# Side-chain replacements in a minibinder against Ypar14

The target is Ypar14, a super integron cassette protein from Gammaproteobacteria, and the starting design is a 74-residue minibinder. Every structure here is a computed model, and every outcome is a prediction rather than a measurement.

Target sequence: MLVWDETDVLAVLEVLPEVERDGIWHQYVAEKDGIQLKVTIYQYDGDVRFELTNLGNNHSLFTMQLIDCEGVHRTFENDNEYLDFAPSKCFGSRYDGEQSIPFGIRVRVNPSINISVYG

Starting binder: NPPGETRKVYIVIIAVDLDGRVMVMRILFEVPADFDGFQDLLLLFFSGPADGFDISMEVDEDGNITVILREKPQ

The predicted pose of the binder on its target:
């Protein structure tokens, strides 16, 4: 089960989710400037699905799924507000975990919808 | 075959810092079956992190991709 706070996701994506009856998935749909970003969090499996759609023709631009997501964090960088989706740690590390490579998938909706790798 | 079919491609991204810390990110992409732009797509995704890292990419016989980012000494 991934670690996250629904308030962080609401604050960044600025939409309420559709939630499956048993909480298996939480789906957020954000739309801006002719682009739709759909984020589906499968909290028990630790999977997060990202879908971009062109609203002008309703065609999917791409679908991407982060597997084994450890958690979701709200962050601020350069006056932008992001959600950072952190993958789980790799095997074999004996580090105390305080200083790890900040590496994962990052999204924002303001000033425009953007998905990228952060780190 | 007509374009319109999709396929699933697993991408494993491994980042290694100078202290030997490793972070692994696994991504499943769903793309058109004839899509061959993964190298360009990954370069766009990694334009920020790639600065300061050595990048290698391997494609296995099933079309799955492994990207390794190794932090460079200053």
């Amino acid at each position: 089960m991934l670690v996250w706070d629904e308030t962080d996701v609401l604050a960044v994506l600025e939409v309420l989710p559709e939630v499956e009856r048993d909480g298996i998935w939480h789906q957020y749909v954000a739309e801006k400037d002719g682009i739709q970003l759909k984020v589906t969090i499968y909290q028990y499996d630790g999977d997060v699905r990202f879908e971009l759609t062109n609203l002008g023709n309703n065609h999917s631009l791409f679908t991407m799924q982060l597997i084994d997501c450890e958690g979701v964090h709200r962050t601020f960088e350069n006056d932008n507000e992001y959600l950072d989706f952190a993958p789980s740690k790799c095997f074999g590390s004996r580090y105390d975990g305080e200083q790890s490579i900040p590496f994962g998938i990052r999204v924002r909706v303001n000033p425009s919808i953007n998905i990228s790798v952060y780190g | 075959n007509p374009p319109g079919e999709t396929r699933k491609v697993y991408i494993v991204i491994i980042a290694v810092d100078l202290d030997g810390r490793v972070m692994v990110m696994r991504i499943l992409f769903e793309v058109p079956a004839d899509f061959d732009g993964f190298q360009d797509l990954l370069l766009l995704f990694f334009s920020g992190p790639a600065d300061g890292f050595d990048i290698s990419m391997e494609v296995d016989e099933d079309g799955n991709i492994t990207v390794i980012l190794r932090e460079k000494p200053q």

The binder lays its second strand alongside a strand of the target, with backbone hydrogen bonds from binder R26, L28 and E30 to target I67, Q65 and T63. Binder R26 and E30 also form salt bridges with target D68 and R49.

Between these positions, binder M25 sits among target L66, P87, F103, G104, I105 and V117, while binder I27 and F29 rest on target M64. The binder's helix brings F45, F46 and P49 against the surface around target V117. Each candidate is built from the best design so far, the incumbent, and compared with it.

Candidate 1. I13L, in the binder's first strand, scores about level with the start and is not kept. Isoleucine touches target F103, whereas leucine touches target V117, so one hydrophobic contact seems to be traded for another of similar worth.

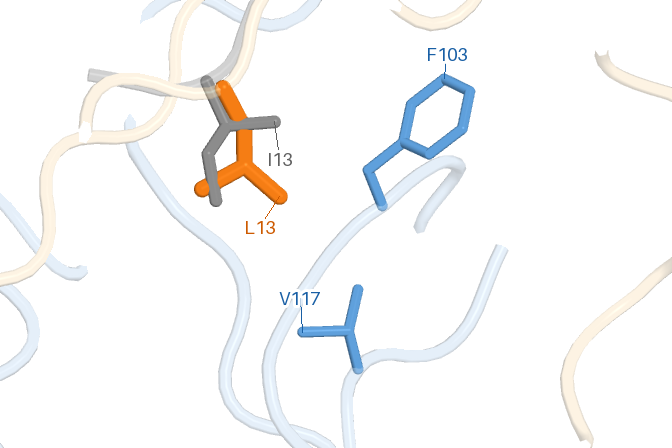
Binder I13L near target F103 and V117, with the old side chain in gray, the new one in orange and target residues in blue. Each close-up shows one of several predicted models, with close polar atoms joined by dashes; some don't hold up in repeat predictions, and the text doesn't count them.

Candidate 2. I27K and F45L together are predicted to bind worse. Binder I27 and F45 both cover target M64, and F45 also reaches target I115, S116 and V117. The candidate has no reliable modeled position. A charge on this nonpolar surface could be responsible, as could the smaller side chain on the helix.

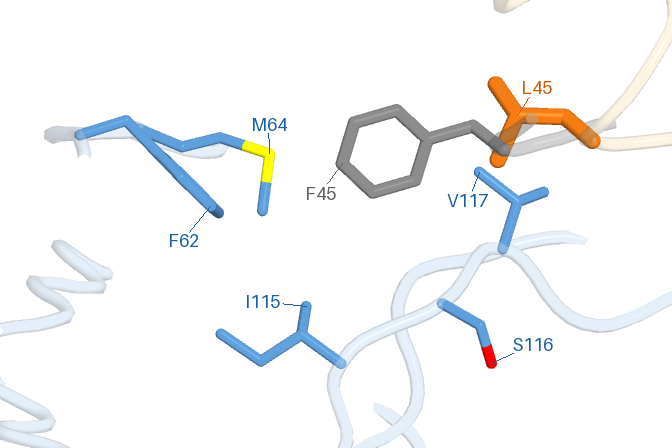
Binder F45L, overlaid on the earlier design's pose, with target F62, M64, I115, S116 and V117.

Candidate 3. I27L scores above the start and becomes the incumbent. Leucine keeps the contact with target M64 and adds target L66 and I105. It branches farther from the backbone than isoleucine, which probably lets the same bulk reach deeper into this hydrophobic patch.

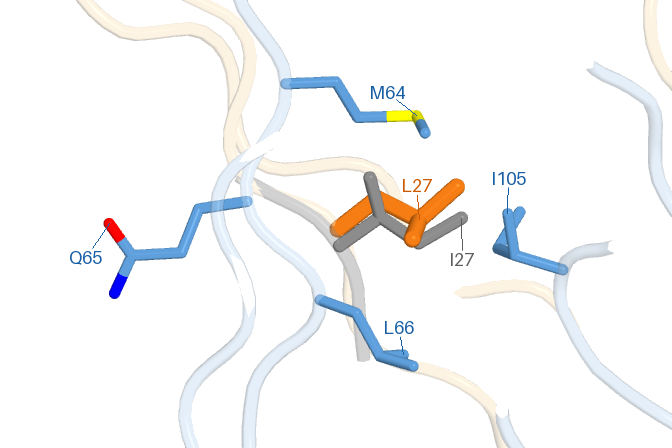
Binder I27L with target M64, Q65, L66 and I105.

Candidate 4. D17M with F29R is expected to hurt. In the incumbent, D17 on the first strand lies against target I101, and F29 against target M64. The new complex is too uncertain to read. Arginine seems a poor partner for the target's methionine, but the two replacements are not separated.

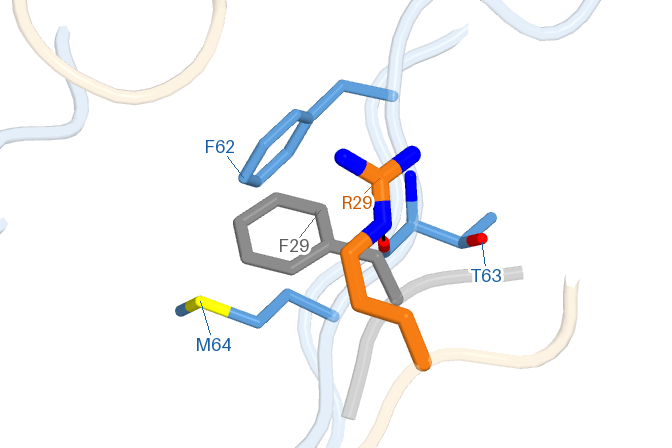
Binder F29R with target F62, T63 and M64.

Candidate 5. A15I with L28T scores far below the incumbent. Binder A15 meets target F103 and L28 bonds to target Q65 through its backbone, but their replacements cannot be placed with confidence. Isoleucine may crowd the target's ring. Threonine can make the same backbone bonds as leucine, so that contact offers no clear explanation.

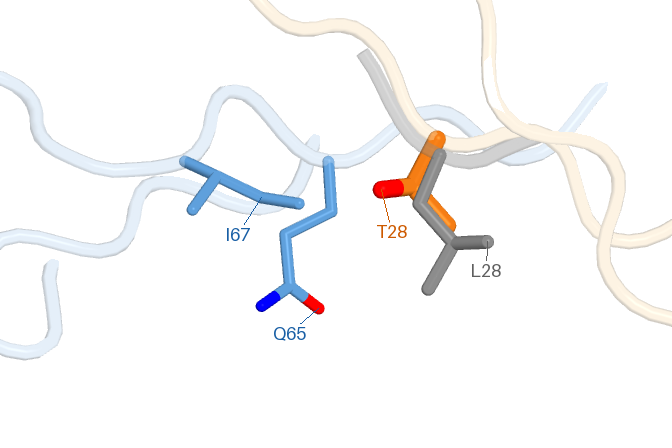
Binder L28T, overlaid on the earlier design's pose, with target Q65 and I67.

Candidate 6. With M25Y and S47T, predicted binding is far worse. Binder M25 fills the hollow around target L66, F103 and I105, while S47 on the helix has no lasting contact. No dependable pose emerges, and the old contacts make the tyrosine the likelier cause.

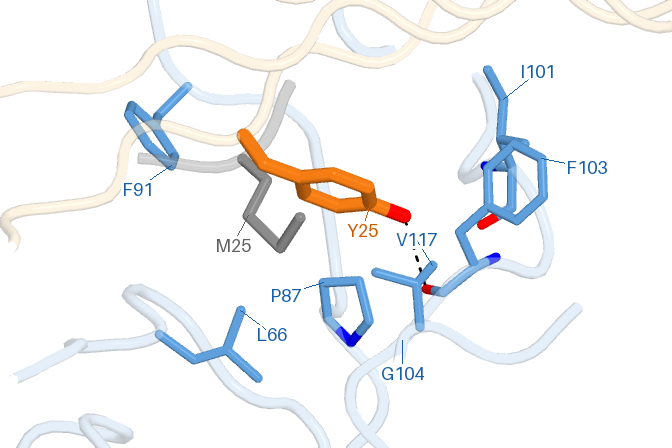
Binder M25Y with target L66, P87, F91, I101, F103, G104 and V117.

Candidate 7. M25Y alone also scores far below the incumbent, so the loss does not require S47T. Again the binder's placement is uncertain. Flexible methionine can bend to fit among the target's nonpolar side chains, where a rigid ring with a polar tip probably cannot.

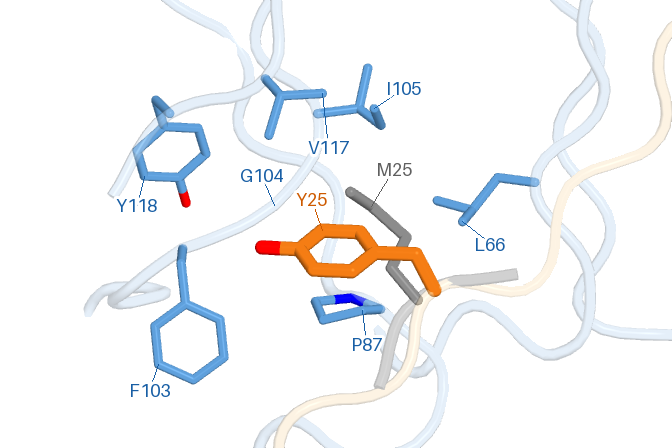
Binder M25Y with target L66, P87, F103, G104, I105, V117 and Y118.

Candidate 8. F45M and P49L, both in the helix, are expected to help and are carried forward. In the outgoing incumbent, F45 rests on target V117, and P49 only grazes target V117 and G119. Now M45 meets target M64 and makes a backbone hydrogen bond to target V117, while L49 settles against target V117 and G119. Binder E30 loses its packing against target T63. Removing proline may let the helix sit more closely, though the credit belongs to the pair.

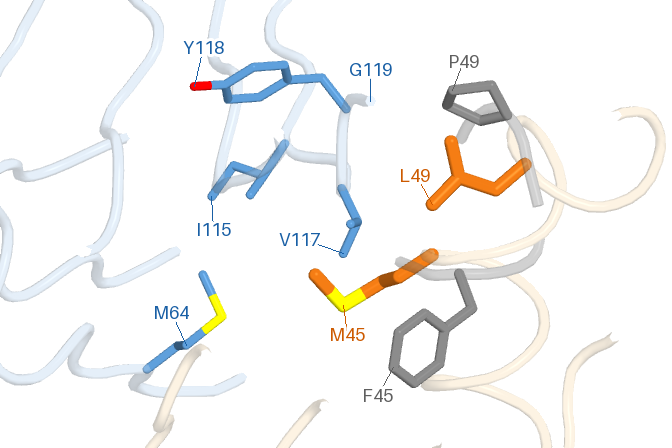
Binder F45M and P49L with target M64, I115, V117, Y118 and G119.

Candidate 9. R26S with L27Y is predicted to bind far worse. Binder R26 pairs with and leans on target I67, and L27 fits against target M64, L66 and I105. The candidate yields no trustworthy arrangement. Tyrosine may be too large for leucine's place, and serine may give the paired strand less support.

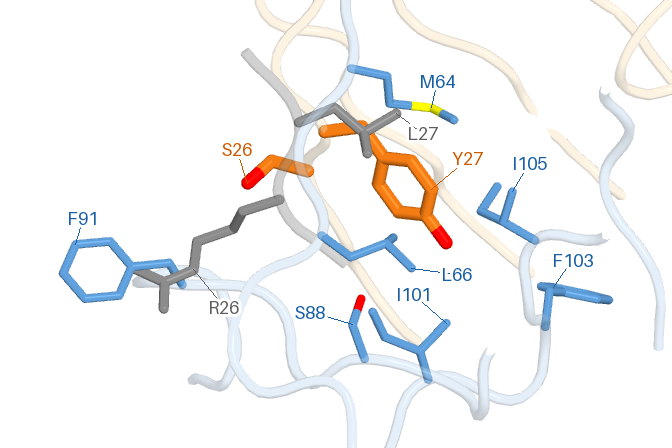
Binder L27Y and R26S with target M64, L66, S88, F91, I101, F103 and I105.

Candidate 10. The pair D17N and F29Y scores below the incumbent. Binder N17 only brushes target I101, where aspartate sits closer, and Y29 keeps phenylalanine's contacts with target F62 and M64. The cost could come from the looser contact or from a hydroxyl beside nonpolar residues.

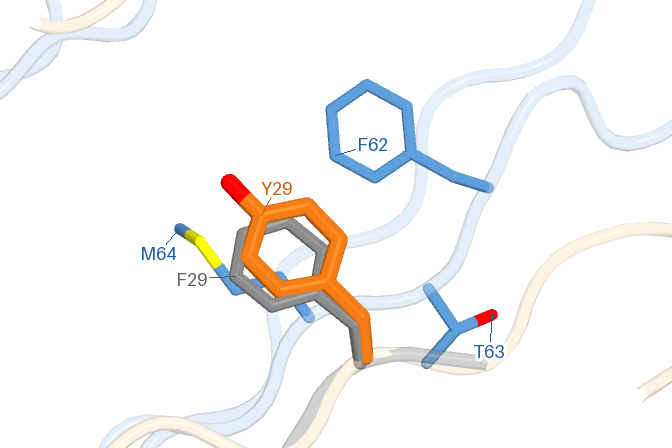
Binder F29Y with target F62, T63 and M64.

Candidate 11. M25Y with L49S is expected to hurt greatly, and the modeled complex is unreliable. The tyrosine presumably fits methionine's hollow no better than before. Serine may add to the damage by giving up leucine's cover of target V117 and G119.

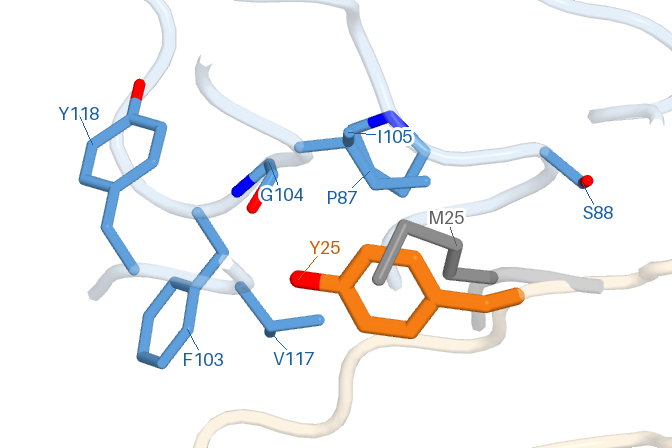
Binder M25Y with target P87, S88, F103, G104, I105, V117 and Y118.

Candidate 12. Combining M25T and F46D gives far worse predicted binding, with no clear docking position. Both original side chains touch target V117. Threonine is probably too short to fill methionine's space, and aspartate would bring a charge to a hydrophobic surface. Either could account for the loss.

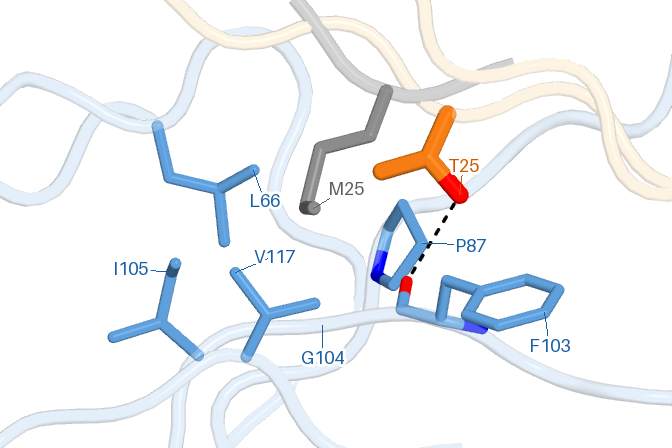
Binder M25T with target L66, P87, F103, G104, I105 and V117.

Candidate 13. R21N and V22E, early in the second strand, leave predicted binding about unchanged and are not adopted. The hydrogen bond from binder R21 to the backbone of target Q99 disappears, and position 22 has no stable contact in either form. Elsewhere, binder D17 leaves target I101 and binder L49 gains target Y118. These shifts either matter little or cancel.

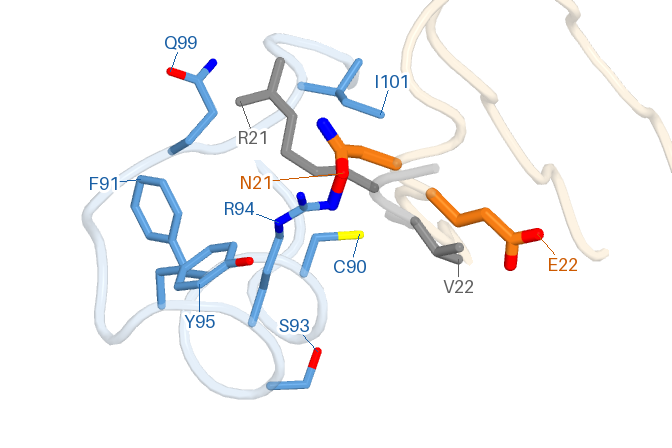
Binder R21N and V22E with target C90, F91, S93, R94, Y95, Q99 and I101.

Candidate 14. F46L with F53Y scores far above the incumbent and takes its place. Binder L46 touches target V117 just as phenylalanine does, and position 53, in the third strand, has no consistent contact before or after. Binder L49 gains target Y118, but that also happens in candidate 13 without a net benefit. The contacts do not explain so large a gain.

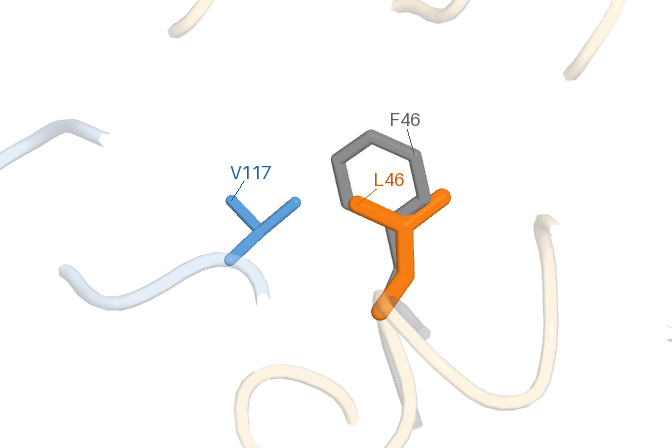
Binder F46L with target V117.

Candidate 15. R21N with M23E scores about the same, so the incumbent stays. Binder position 21 exchanges its hydrogen bond to target Q99 for contact with target I101. Binder E23 retains methionine's contacts with target I101 and F103 but loses target C90. This loop region may be exposed enough to keep the new charge in water.

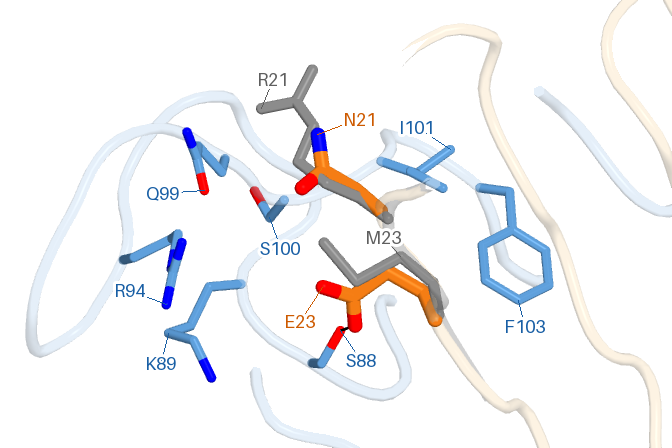
Binder M23E and R21N with target S88, K89, R94, Q99, S100, I101 and F103.

Candidate 16. L28Y and E30D are predicted to bind far worse. The original residues make backbone hydrogen bonds to target Q65 and T63, and the candidate cannot be positioned reliably. Aspartate favors strands less than glutamate and may unsettle the pairing, although the bulkier tyrosine could also contribute.

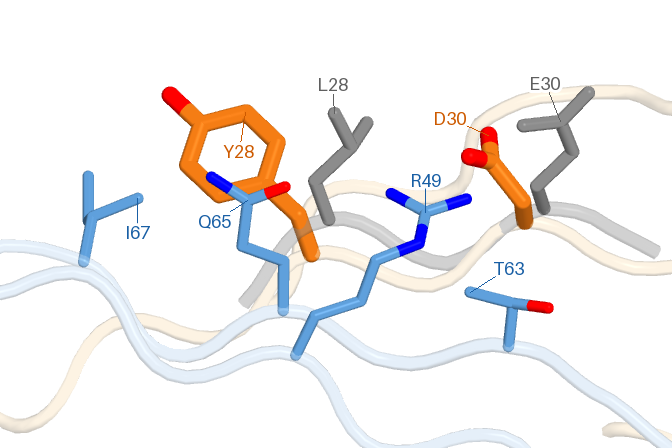
Binder L28Y and E30D with target R49, T63, Q65 and I67.

Candidate 17. On its own, F29N is expected to hurt. Asparagine still touches target M64 but no longer reaches target F62, which suggests that the nonpolar ring is useful here. Binder M23 also loses target I101, and new contacts from binder R21 to target F91 and binder M45 to target I115 do not make up the difference.

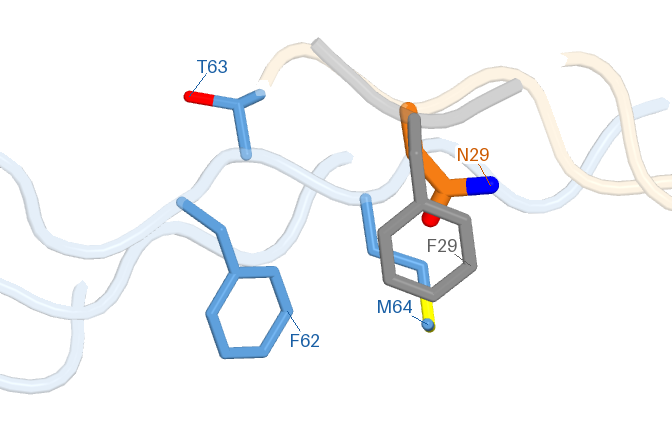
Binder F29N with target F62, T63 and M64.

Candidate 18. I11V in the first strand and G52R in the helix score above the incumbent, and both are kept. Neither residue at position 11 holds a contact with the target, while R52 adds only a glancing touch on target G119. Binder M23 shifts from target I101 to P102. These small changes leave the gain largely unexplained.

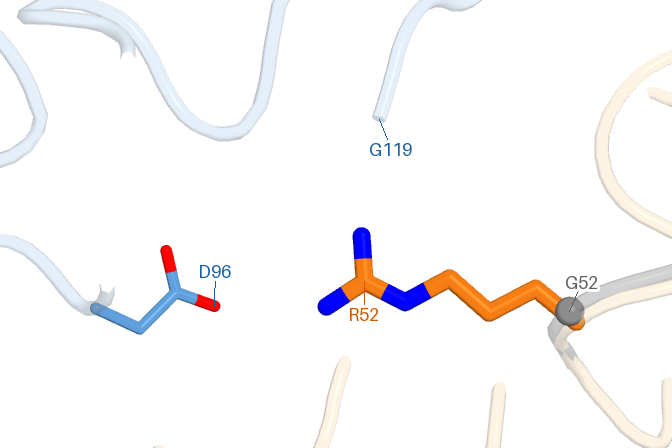
Binder G52R with target D96 and G119.

Candidate 18 is the best design overall, carrying I11V, I27L, F45M, F46L, P49L, G52R and F53Y. It is predicted to bind far better than the start, and its interface is modeled with confidence.

Final binder: NPPGETRKVYVVIIAVDLDGRVMVMRLLFEVPADFDGFQDLLLLMLSGLADRYDISMEVDEDGNITVILREKPQ

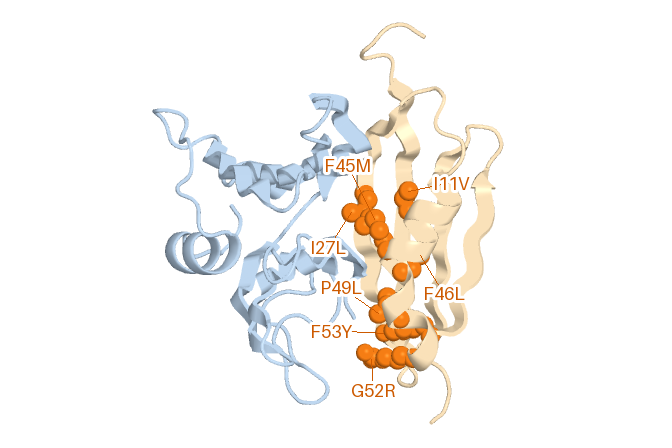
The final complex, with the target in pale blue, the binder in pale orange and side chains that differ from the start as orange spheres.

Against this target, the predictions favor a binder strand whose positions 26, 28 and 30 pair with the backbone of target I67, Q65 and T63, with well-fitted hydrophobic side chains in between. They favor flexible methionine at binder 25 among target L66, F103, I105 and V117, leucine at 27 against target M64, L66 and I105, and phenylalanine at 29 over target F62 and M64. On the binder's helix, they favor nonaromatic, hydrophobic M45, L46 and L49 around target V117, though each arrives in a paired replacement, as do V11, R52 and Y53.

Binder positions 21 to 23 appear to tolerate polar side chains. The predictions argue most directly against tyrosine at binder 25 and asparagine at 29. From paired replacements, they also caution against charges at 27, 29 or 46, tyrosine at 27 or 29, and changes that may disturb the strand pairing.